Biochemist: A tryptophan on a strand of the ribosomal silencing factor RsfS, from Amylolactobacillus, sits in the site this nanobody faces.

The target sequence: MNSKDLLKLIVGAVDEKHGEEIIVYDMRGISILSDYVVITNGNSNRQAHAITENVSEKLKEVNYYDFNIEGNKDSNWLLIDAKEVLVNVFTDEAREFYGLEKLWSDAKEIPVAELVD

The starting nanobody: QVQLVESGGGLVQAGGSLRLSCAASGSTSGISLMGWYRQAPGKQREVVATSLRSRIIGYADSVKGRFTISRDNDKNTVDLQMNNLKPEDTADYYCRAVQTVSPDDPRDYWGQGTQVTVSS

In silico complex, binder last:
Amino acid sequence: MNSKDLLKLIVGAVDEKHGEEIIVYDMRGISILSDYVVITNGNSNRQAHAITENVSEKLKEVNYYDFNIEGNKDSNWLLIDAKEVLVNVFTDEAREFYGLEKLWSDAKEIPVAELVD
Amino acid sequence: QVQLVESGGGLVQAGGSLRLSCAASGSTSGISLMGWYRQAPGKQREVVATSLRSRIIGYADSVKGRFTISRDNDKNTVDLQMNNLKPEDTADYYCRAVQTVSPDDPRDYWGQGTQVTVSS
């Protein structure tokens, strides 16, 4: 599975659980840490965890196990490190508080419409 | 409840190196983000590098390939190795830590900063 197929699977799982304000950065040629970065939030801690869990389940369904999840029940920033794709799931308030998007102000966004369907 | 102390700033010639260090003390349980930021005179504070626990999350484009963030969670420290320094790296450098006691109550801590001056 190439990194673009992995990205589509992940964004689909986020969208299925109604991740809010999904942003996808294309990091190829900009960073060696990953090919893509996904940012979304839930409107609550419960929803943020539901999004994260669904991404995990969809990856396992296609026998992709090369990922780790950073965070626990008390976290407001959950990270799914799927190597070539980094997925950041925040609670609503946490997204602005951490300000993570400022790291990637020079990166190109991939329209979510190209990644779902 | 968390105190951050930076060290390692100073005056260095262009092309040189410095290593910044930040130590967190106090009630450090639940610290997630630790990162480095900088502010040049007359400019807004900008992010330089961010980590989440032991994972490097990213670098600003202006420093990638030259700067390396590293973190020791046993010592509650975060370092920034700065190589091939340029005059445009001249700024006050700040350490940031975020502590999450609960999802609704993140606490934001900043160090007092350490000055880096890069001369031509």
């Amino acid at each position: 599975m190439n990194s673009k197929d992995l990205l589509k699977l992940i964004v689909g799982a986020v969208d299925e659980k109604h991740g809010e304000e999904i942003i996808v950065y294309d990091m190829r040629g900009i960073s060696i840490l990953s090919d893509y970065v996904v940012i979304t939030n839930g409107n609550s801690n419960r929803q943020a965890h539901a999004i994260t869990e669904n991404v995990s389940e969809k990856l396992k369904e296609v026998n992709y196990y090369d990922f780790n999840i950073e965070g626990n029940k008390d976290s407001n920033w959950l990270l799914i490190d799927a190597k070539e794709v980094l997925v950041n799931v925040f609670t609503d308030e946490a997204r602005e508080f951490y300000g993570l998007e400022k790291l990637w102000s020079d990166a190109k966004e991939i329209p979510v419409a190209e990644l779902v369907d | 409840q968390v105190q951050l102390v930076e060290s390692g700033g100073g005056l260095v010639q262009a092309g040189g190196s410095l290593r910044l260090s930040c130590a967190a003390s106090g009630s450090t349980s639940g610290i997630s983000l630790m990162g480095w930021y900088r502010q040049a005179p007359g400019k807004q504070r900008e992010v330089v590098a961010t980590s989440l626990r032991s994972r490097i999350i990213g670098y600003a484009d202006s420093v990638k390939g030259r700067f390396t963030i590293s973190r020791d969670n046993d010592k509650n420290t975060v370092d920034l190795q700065m190589n091939n320094l340029k005059p445009e790296d001249t700024a006050d450098y700040y350490c940031r830590a975020v502590q999450t006691v609960s999802p609704d109550d993140p606490r934001d801590y900043w160090g007092q900063g350490t000055q880096v001056t890069v001369s031509s």

How do the two meet?

Structural biologist: All structures here are computer models, and the binding effects are predictions from assessing their interfaces, not measurements. Numbering is sequential along each chain, not an antibody scheme.

That tryptophan is target W77, contacted by binder L33 in CDR1 and by L52 and I57 in CDR2. Binder R55 forms a salt bridge with target D81. CDR3 covers the target's helical F97 and Y98, while the framework reaches target I30, K102, L103 and D106.

Biochemist: Taking that design as the current lead, what does the binder variant I57L/P106L do?

Structural biologist: It is predicted to diminish binding sharply. In the current lead, I57 lies against target W77, L79, L100 and W104, and P106 in CDR3 rests on target F97. The variant cannot be placed reliably, so its contacts offer no explanation, and neither swap is kept.

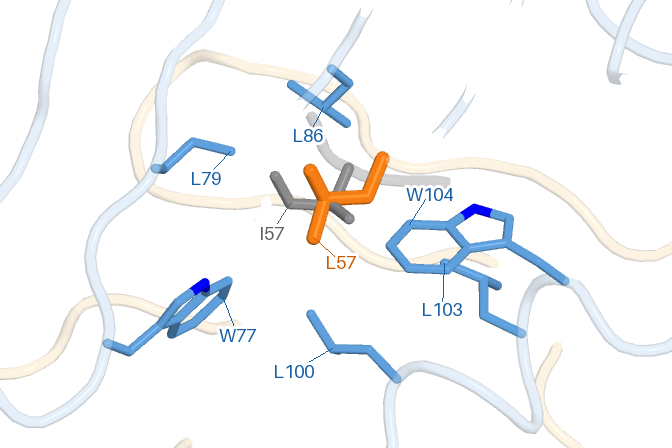
The I57L swap near target W77, L79, L100 and W104, with the old side chain gray, the new one orange and target residues blue. Here and below, any dashes link polar atoms that lie close in one sampled model; the text counts only contacts that most of the models share.

Biochemist: What about L33I/R53N?

Structural biologist: This pair is also expected to diminish binding greatly. Binder L33 originally touches target W77 and Y98, and R53 in CDR2 meets target E70. Isoleucine branches closer to the backbone, and asparagine removes a positive charge beside an acid. Either could matter, but no dependable pose emerges to tell us.

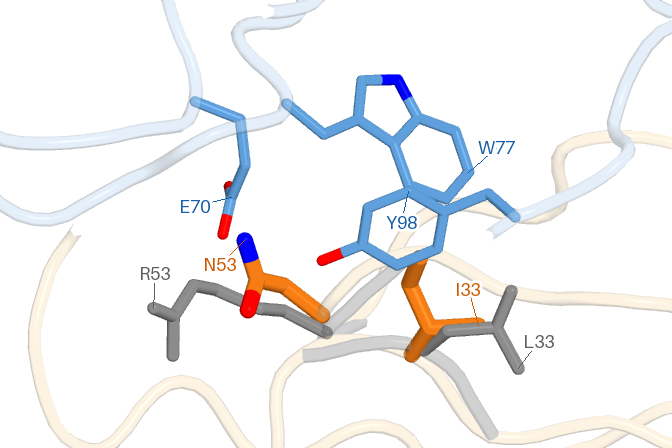
L33I/R53N laid onto the earlier design's pose, with target E70, W77 and Y98.

Biochemist: And L52S/G58Y, both in CDR2?

Structural biologist: Predicted binding is much diminished, so the starting design stays. Serine shortens the side chain lying on target W77 and L79, while tyrosine adds a ring where glycine only grazes target L33 and L103. Crowding is plausible, though the variant's placement is too uncertain to show it.

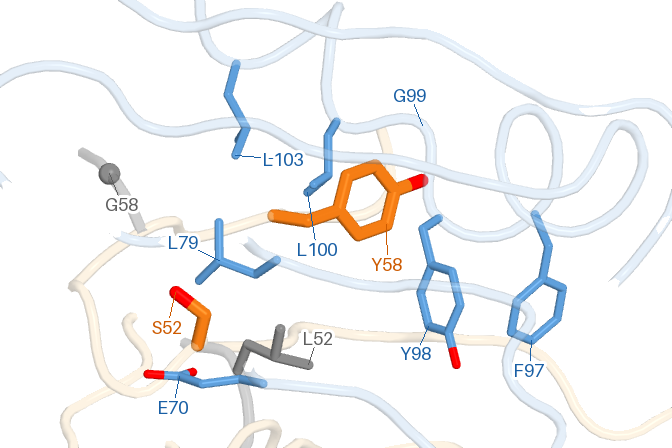
L52S/G58Y with target E70, L79, L100 and L103.

Biochemist: How does S32D/P106Y fare?

Structural biologist: It is predicted to boost binding and becomes the current lead. Binder position 32, in CDR1, only brushes target Y98 before and after, and position 106 stays against target F97. Tyrosine may offer that ring more surface than proline does, but the contacts do not settle which swap helps.

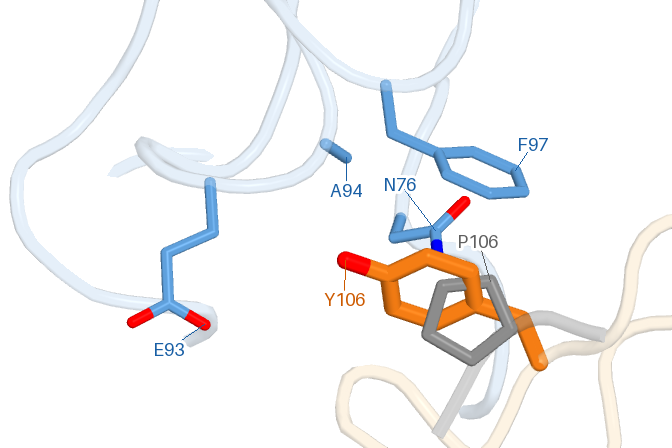
P106Y beside target N76, E93, A94 and F97.

Biochemist: Suppose D32S restores the serine and leaves Y106 in place?

Structural biologist: That is computed to diminish binding steeply. The residue's faint contact moves from target Y98 to W77, and framework K64 loses its hydrogen bond to the backbone of target I30. Aspartate stays, and it seems to matter more than its light contact suggests, perhaps by influencing how the nanobody sits.

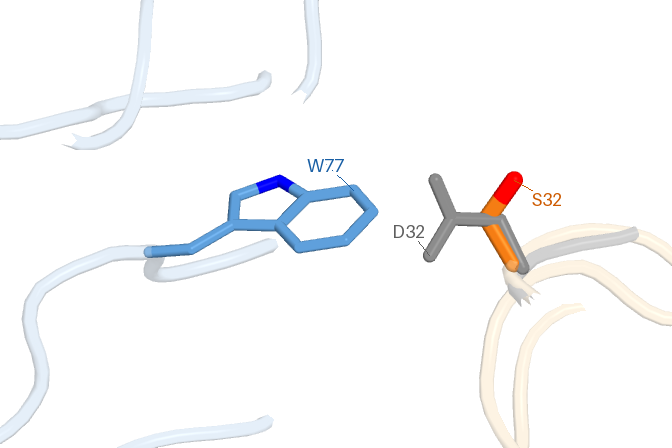
D32S near target W77, with the old binder laid onto the new pose.

Biochemist: What happens with R53Y?

Structural biologist: The swap boosts predicted binding and joins the current lead. Arginine's hydrogen bond to the backbone of target E70 gives way to a ring lying against E70 and G71. Elsewhere, binder D32 now sits against target Y98 and hydrogen-bonds to it, and binder Y106 reaches target N76. The benefit may therefore be spread across the loops.

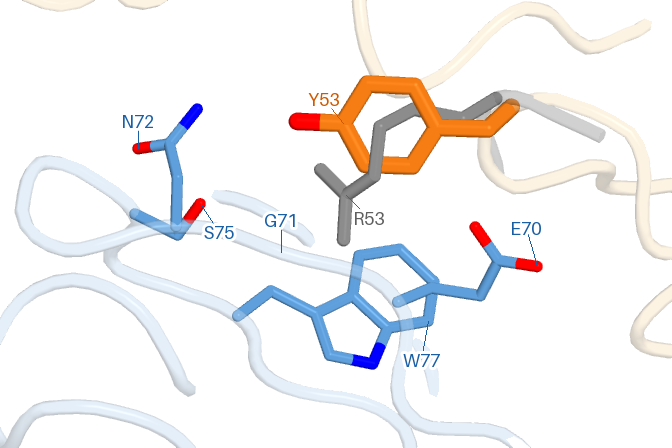
R53Y with target E70, G71, N72, S75 and W77.

Biochemist: How about L33F/T100I?

Structural biologist: Together they are predicted to diminish binding. Binder F33 retains target W77 and Y98 and adds L100. In CDR3, isoleucine lacks the hydroxyl of binder T100, trading a hydrogen bond to target Y98 for contact with D74. Binder D32 also lets go of Y98. Those polar losses may outweigh the added packing.

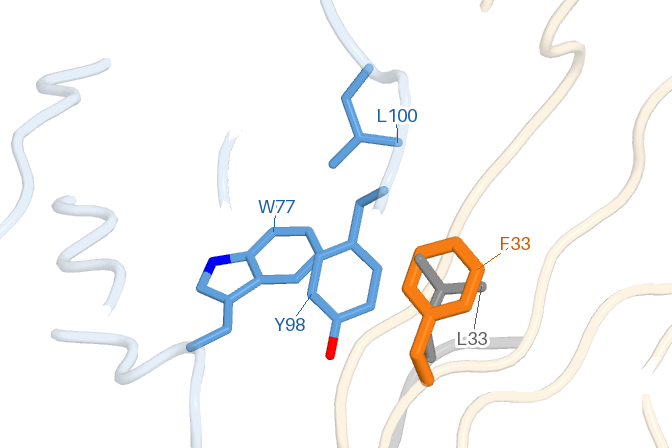
Binder L33F among target W77, Y98 and L100.

Biochemist: And T100S, which keeps a hydroxyl?

Structural biologist: It too diminishes modelled binding. Serine loses the hydrogen bond to target Y98 and only skims D74, S75 and N76, while binder P103 loses its backbone bond to target N76. Threonine stays; its methyl group may help orient the hydroxyl, a combination neither serine nor isoleucine offers.

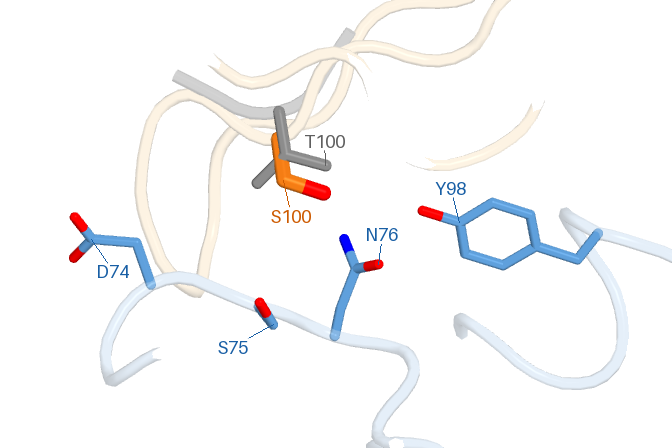
T100S near target D74, S75, N76 and Y98.

Biochemist: What comes of R55N/I57V/D108E?

Structural biologist: The trio is expected to diminish binding severely. R55 bridges to target D81, touches L79 and hydrogen-bonds to the backbone of target L33, whereas asparagine makes no lasting contact. Valine likewise loses the hydrophobic cluster that I57 reaches. E108 in CDR3 still meets target F97, so the shortened CDR2 side chains are the likelier causes, though neither is isolated.

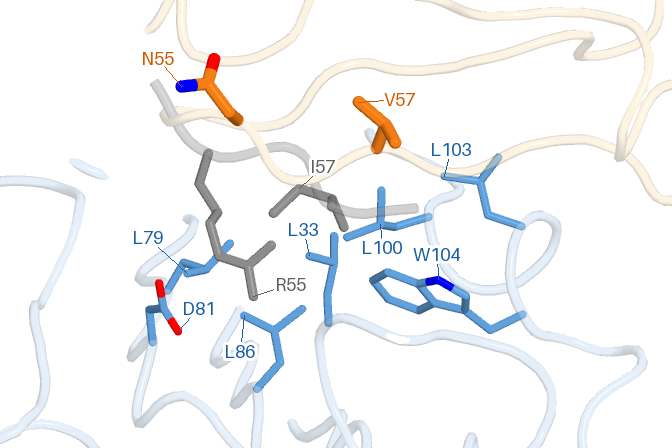
R55N/I57V with target L33, L79, D81, L100 and W104.

Biochemist: What does I57L/D105Y/Y106L give?

Structural biologist: Diminished binding, by prediction, and the current lead stands. Of isoleucine's target partners, L57 keeps only W77. In CDR3, Y105 grazes target N76 where aspartate has no stable contact, and L106 retains target N76, A94 and F97 while adding Y98. The losses around position 57 may exceed any gains there.

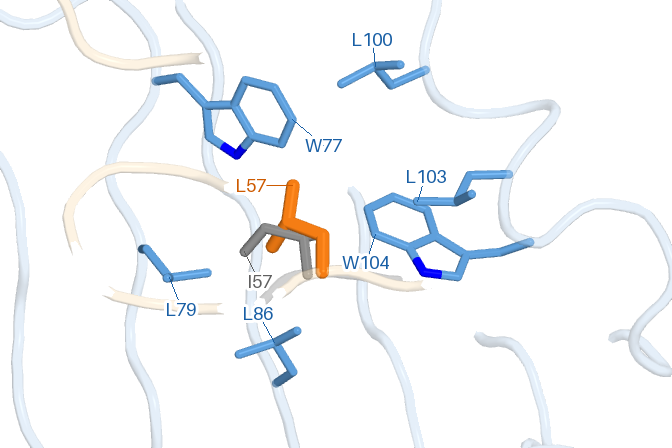
I57L beside target W77, L79, L100 and W104.

Biochemist: With Y53 now present, what does D32S do?

Structural biologist: It is again predicted to diminish binding strongly. Here aspartate has a hydrogen bond and close packing with target Y98, and serine leaves only a glancing touch. Binder V47 also loses target K102, and binder I57 loses target L100. A carboxylate is a good acceptor for a tyrosine hydroxyl, but the earlier reversal is costly even without that bond to lose, so I infer a wider positioning role.

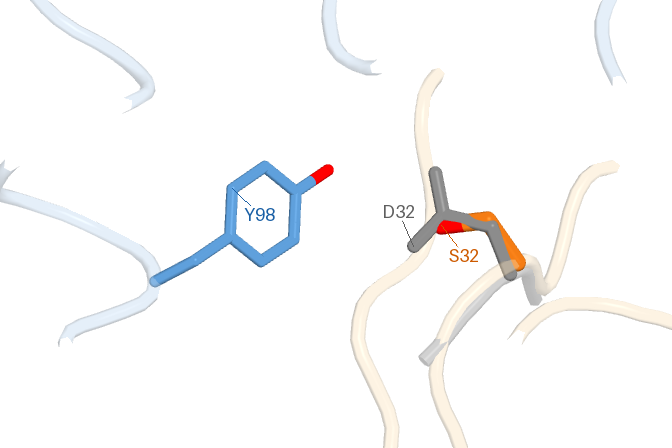
D32S next to target Y98.

Biochemist: And I57L by itself?

Structural biologist: Alone, it diminishes computed binding, so isoleucine stays. Leucine holds target W77 but loses L79, L100 and W104. The two side chains are the same size, which suggests that branching decides the fit in this version of the loop.

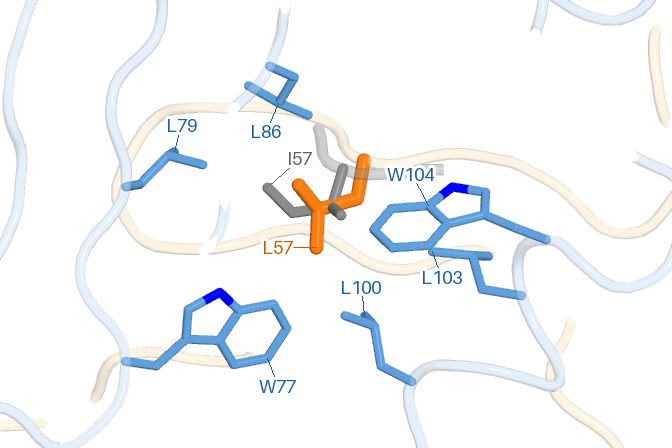
I57L with target W77, L79, L86, L100, L103 and W104.

Biochemist: What is the effect of D32I/G58S?

Structural biologist: It is predicted to diminish binding heavily. Isoleucine cannot hydrogen-bond to target Y98 through its side chain and finds no steady partner, while S58 just brushes target L33. The nanobody shifts, and its own L33 comes away from target W77 and Y98. That fits the importance of D32, although replacing glycine may contribute.

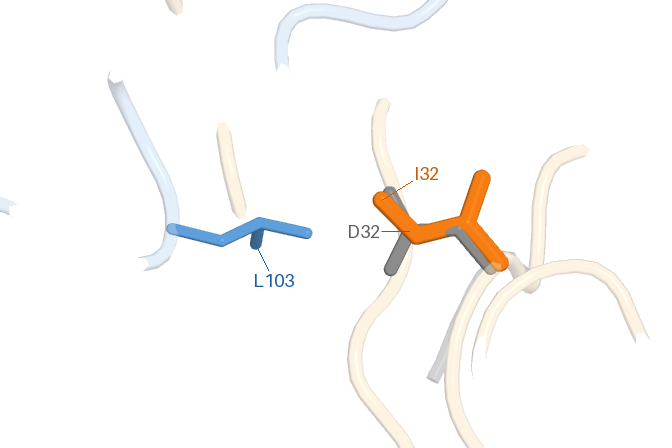
D32I with target L103, the old binder laid onto the new pose.

Biochemist: How does L52S/I57L/Y106L turn out?

Structural biologist: This combination is predicted to boost binding and becomes the current lead. S52 gives up target L79 but keeps W77 and hydrogen-bonds to E70, which the backbone of binder Y53 now bonds to as well. L57 contacts target W77 and L100, and its backbone bonds to W104. L106 adds target Y98 to tyrosine's partners.

Each swap also appears in a variant with diminished predicted binding, so context matters. Perhaps the smaller residue at 52 lets CDR2 settle in a way that suits L57, but no swap can take the credit alone.

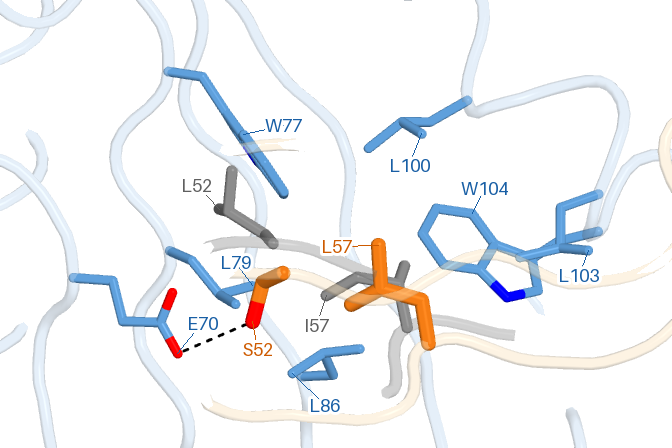
L52S/I57L with target E70, W77, L79, L100 and W104.

Biochemist: What about S52D/G58N/S102T?

Structural biologist: Expected binding is greatly diminished. In the current lead, S52 bonds to target E70, G58 grazes target L33 and L103, and S102 in CDR3 skims target D74 and N76. Aspartate could repel E70, and asparagine could crowd the glycine's spot, but without a trustworthy pose both ideas remain conjecture.

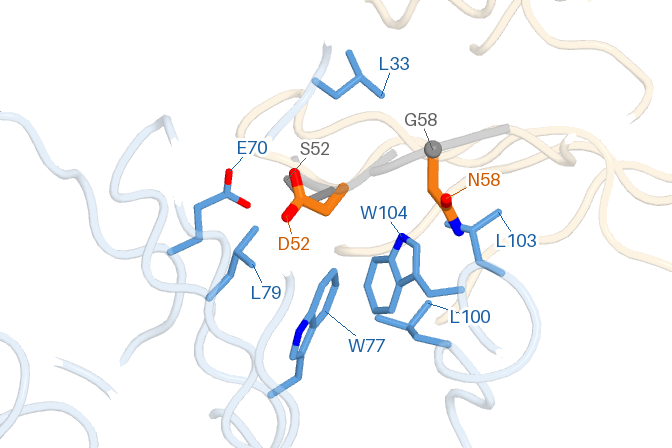
S52D/G58N laid onto the earlier design's pose, with target L33, E70, W77 and L103.

Biochemist: And I56F/P103K?

Structural biologist: Predicted binding is essentially unchanged, and the current lead is retained. Either residue at 56, in CDR2, hardly meets target L33. K103 preserves proline's contact with target D74 and its backbone hydrogen bond to N76. A marginal contact and a main-chain bond plausibly leave room for different side chains.

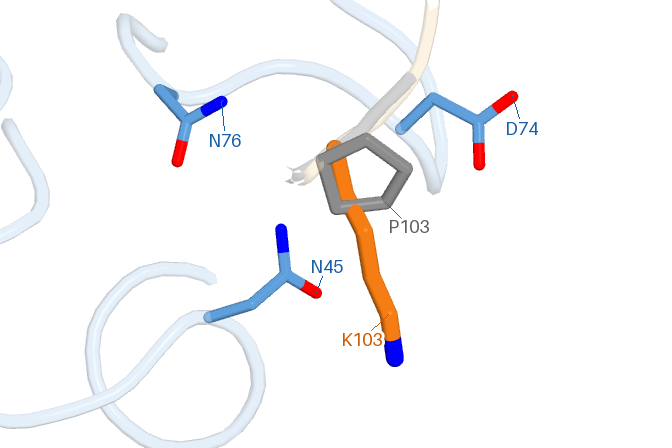
P103K beside target N45, D74 and N76.

Biochemist: What does S52Q/G58K do?

Structural biologist: It is predicted to diminish binding sharply, despite new contacts. Q52 trades the bond to target E70 for one to the W77 backbone and touches L79. Unlike glycine, K58 presses on target L103 and W104 and forms a salt bridge with D106. However, binder Y53 and S54 lose their backbone bonds to target E70, and binder D32 leaves target W77. The longer side chains may gain their contacts by unseating CDR2.

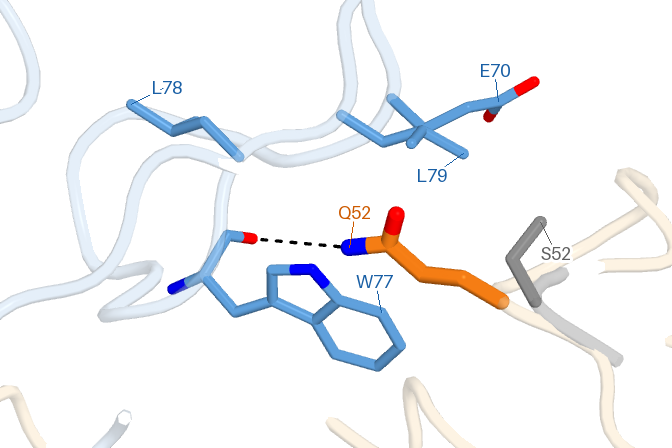
S52Q with target E70, W77, L78 and L79.

Biochemist: Which design comes out best overall?

Structural biologist: The one carrying S32D/L52S/R53Y/I57L/P106L. Together these swaps are predicted to boost binding greatly over the start, and the interface is modelled with confidence.

Its sequence: QVQLVESGGGLVQAGGSLRLSCAASGSTSGIDLMGWYRQAPGKQREVVATSSYSRILGYADSVKGRFTISRDNDKNTVDLQMNNLKPEDTADYYCRAVQTVSPDDLRDYWGQGTQVTVSS

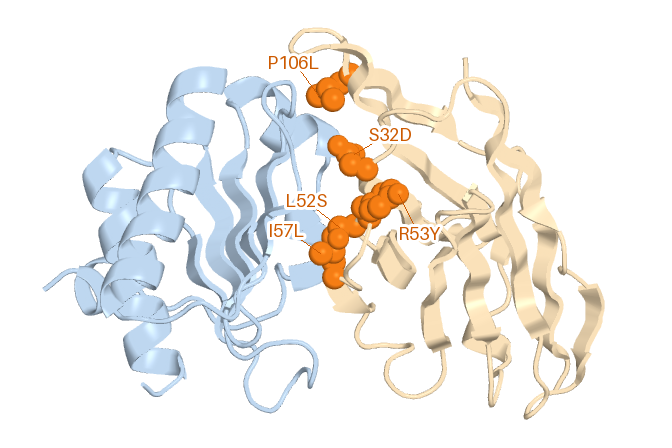
The whole final complex, with the target pale blue, the binder pale orange and side chains that differ from the start as orange spheres.

Biochemist: So what does this target want from a binder?

Structural biologist: The predictions favor aliphatic side chains against its aromatic surface: binder L33 and L57 on target W77 and L100, and binder V98 and L106 on target F97 and Y98. Around these, they favor aspartate at 32 beside target Y98, threonine at 100, and tyrosine at 53 within a CDR2 stretch that hydrogen-bonds to target E70. Binder R55 pairs with target D81, and binder R96 bonds to the backbone of target F97 and Y98, though neither arginine is varied alone. Serine at 52 and leucine at 57 and 106 are favored as a set, while positions 56 and 103 appear more tolerant.

The predictions argue against replacing D32, shortening R55 and I57 together, or putting aspartate or glutamine at 52 alongside a larger residue at 58. Every variant that replaces G58 fares far worse, although always with other swaps, so glycine is the prudent choice there.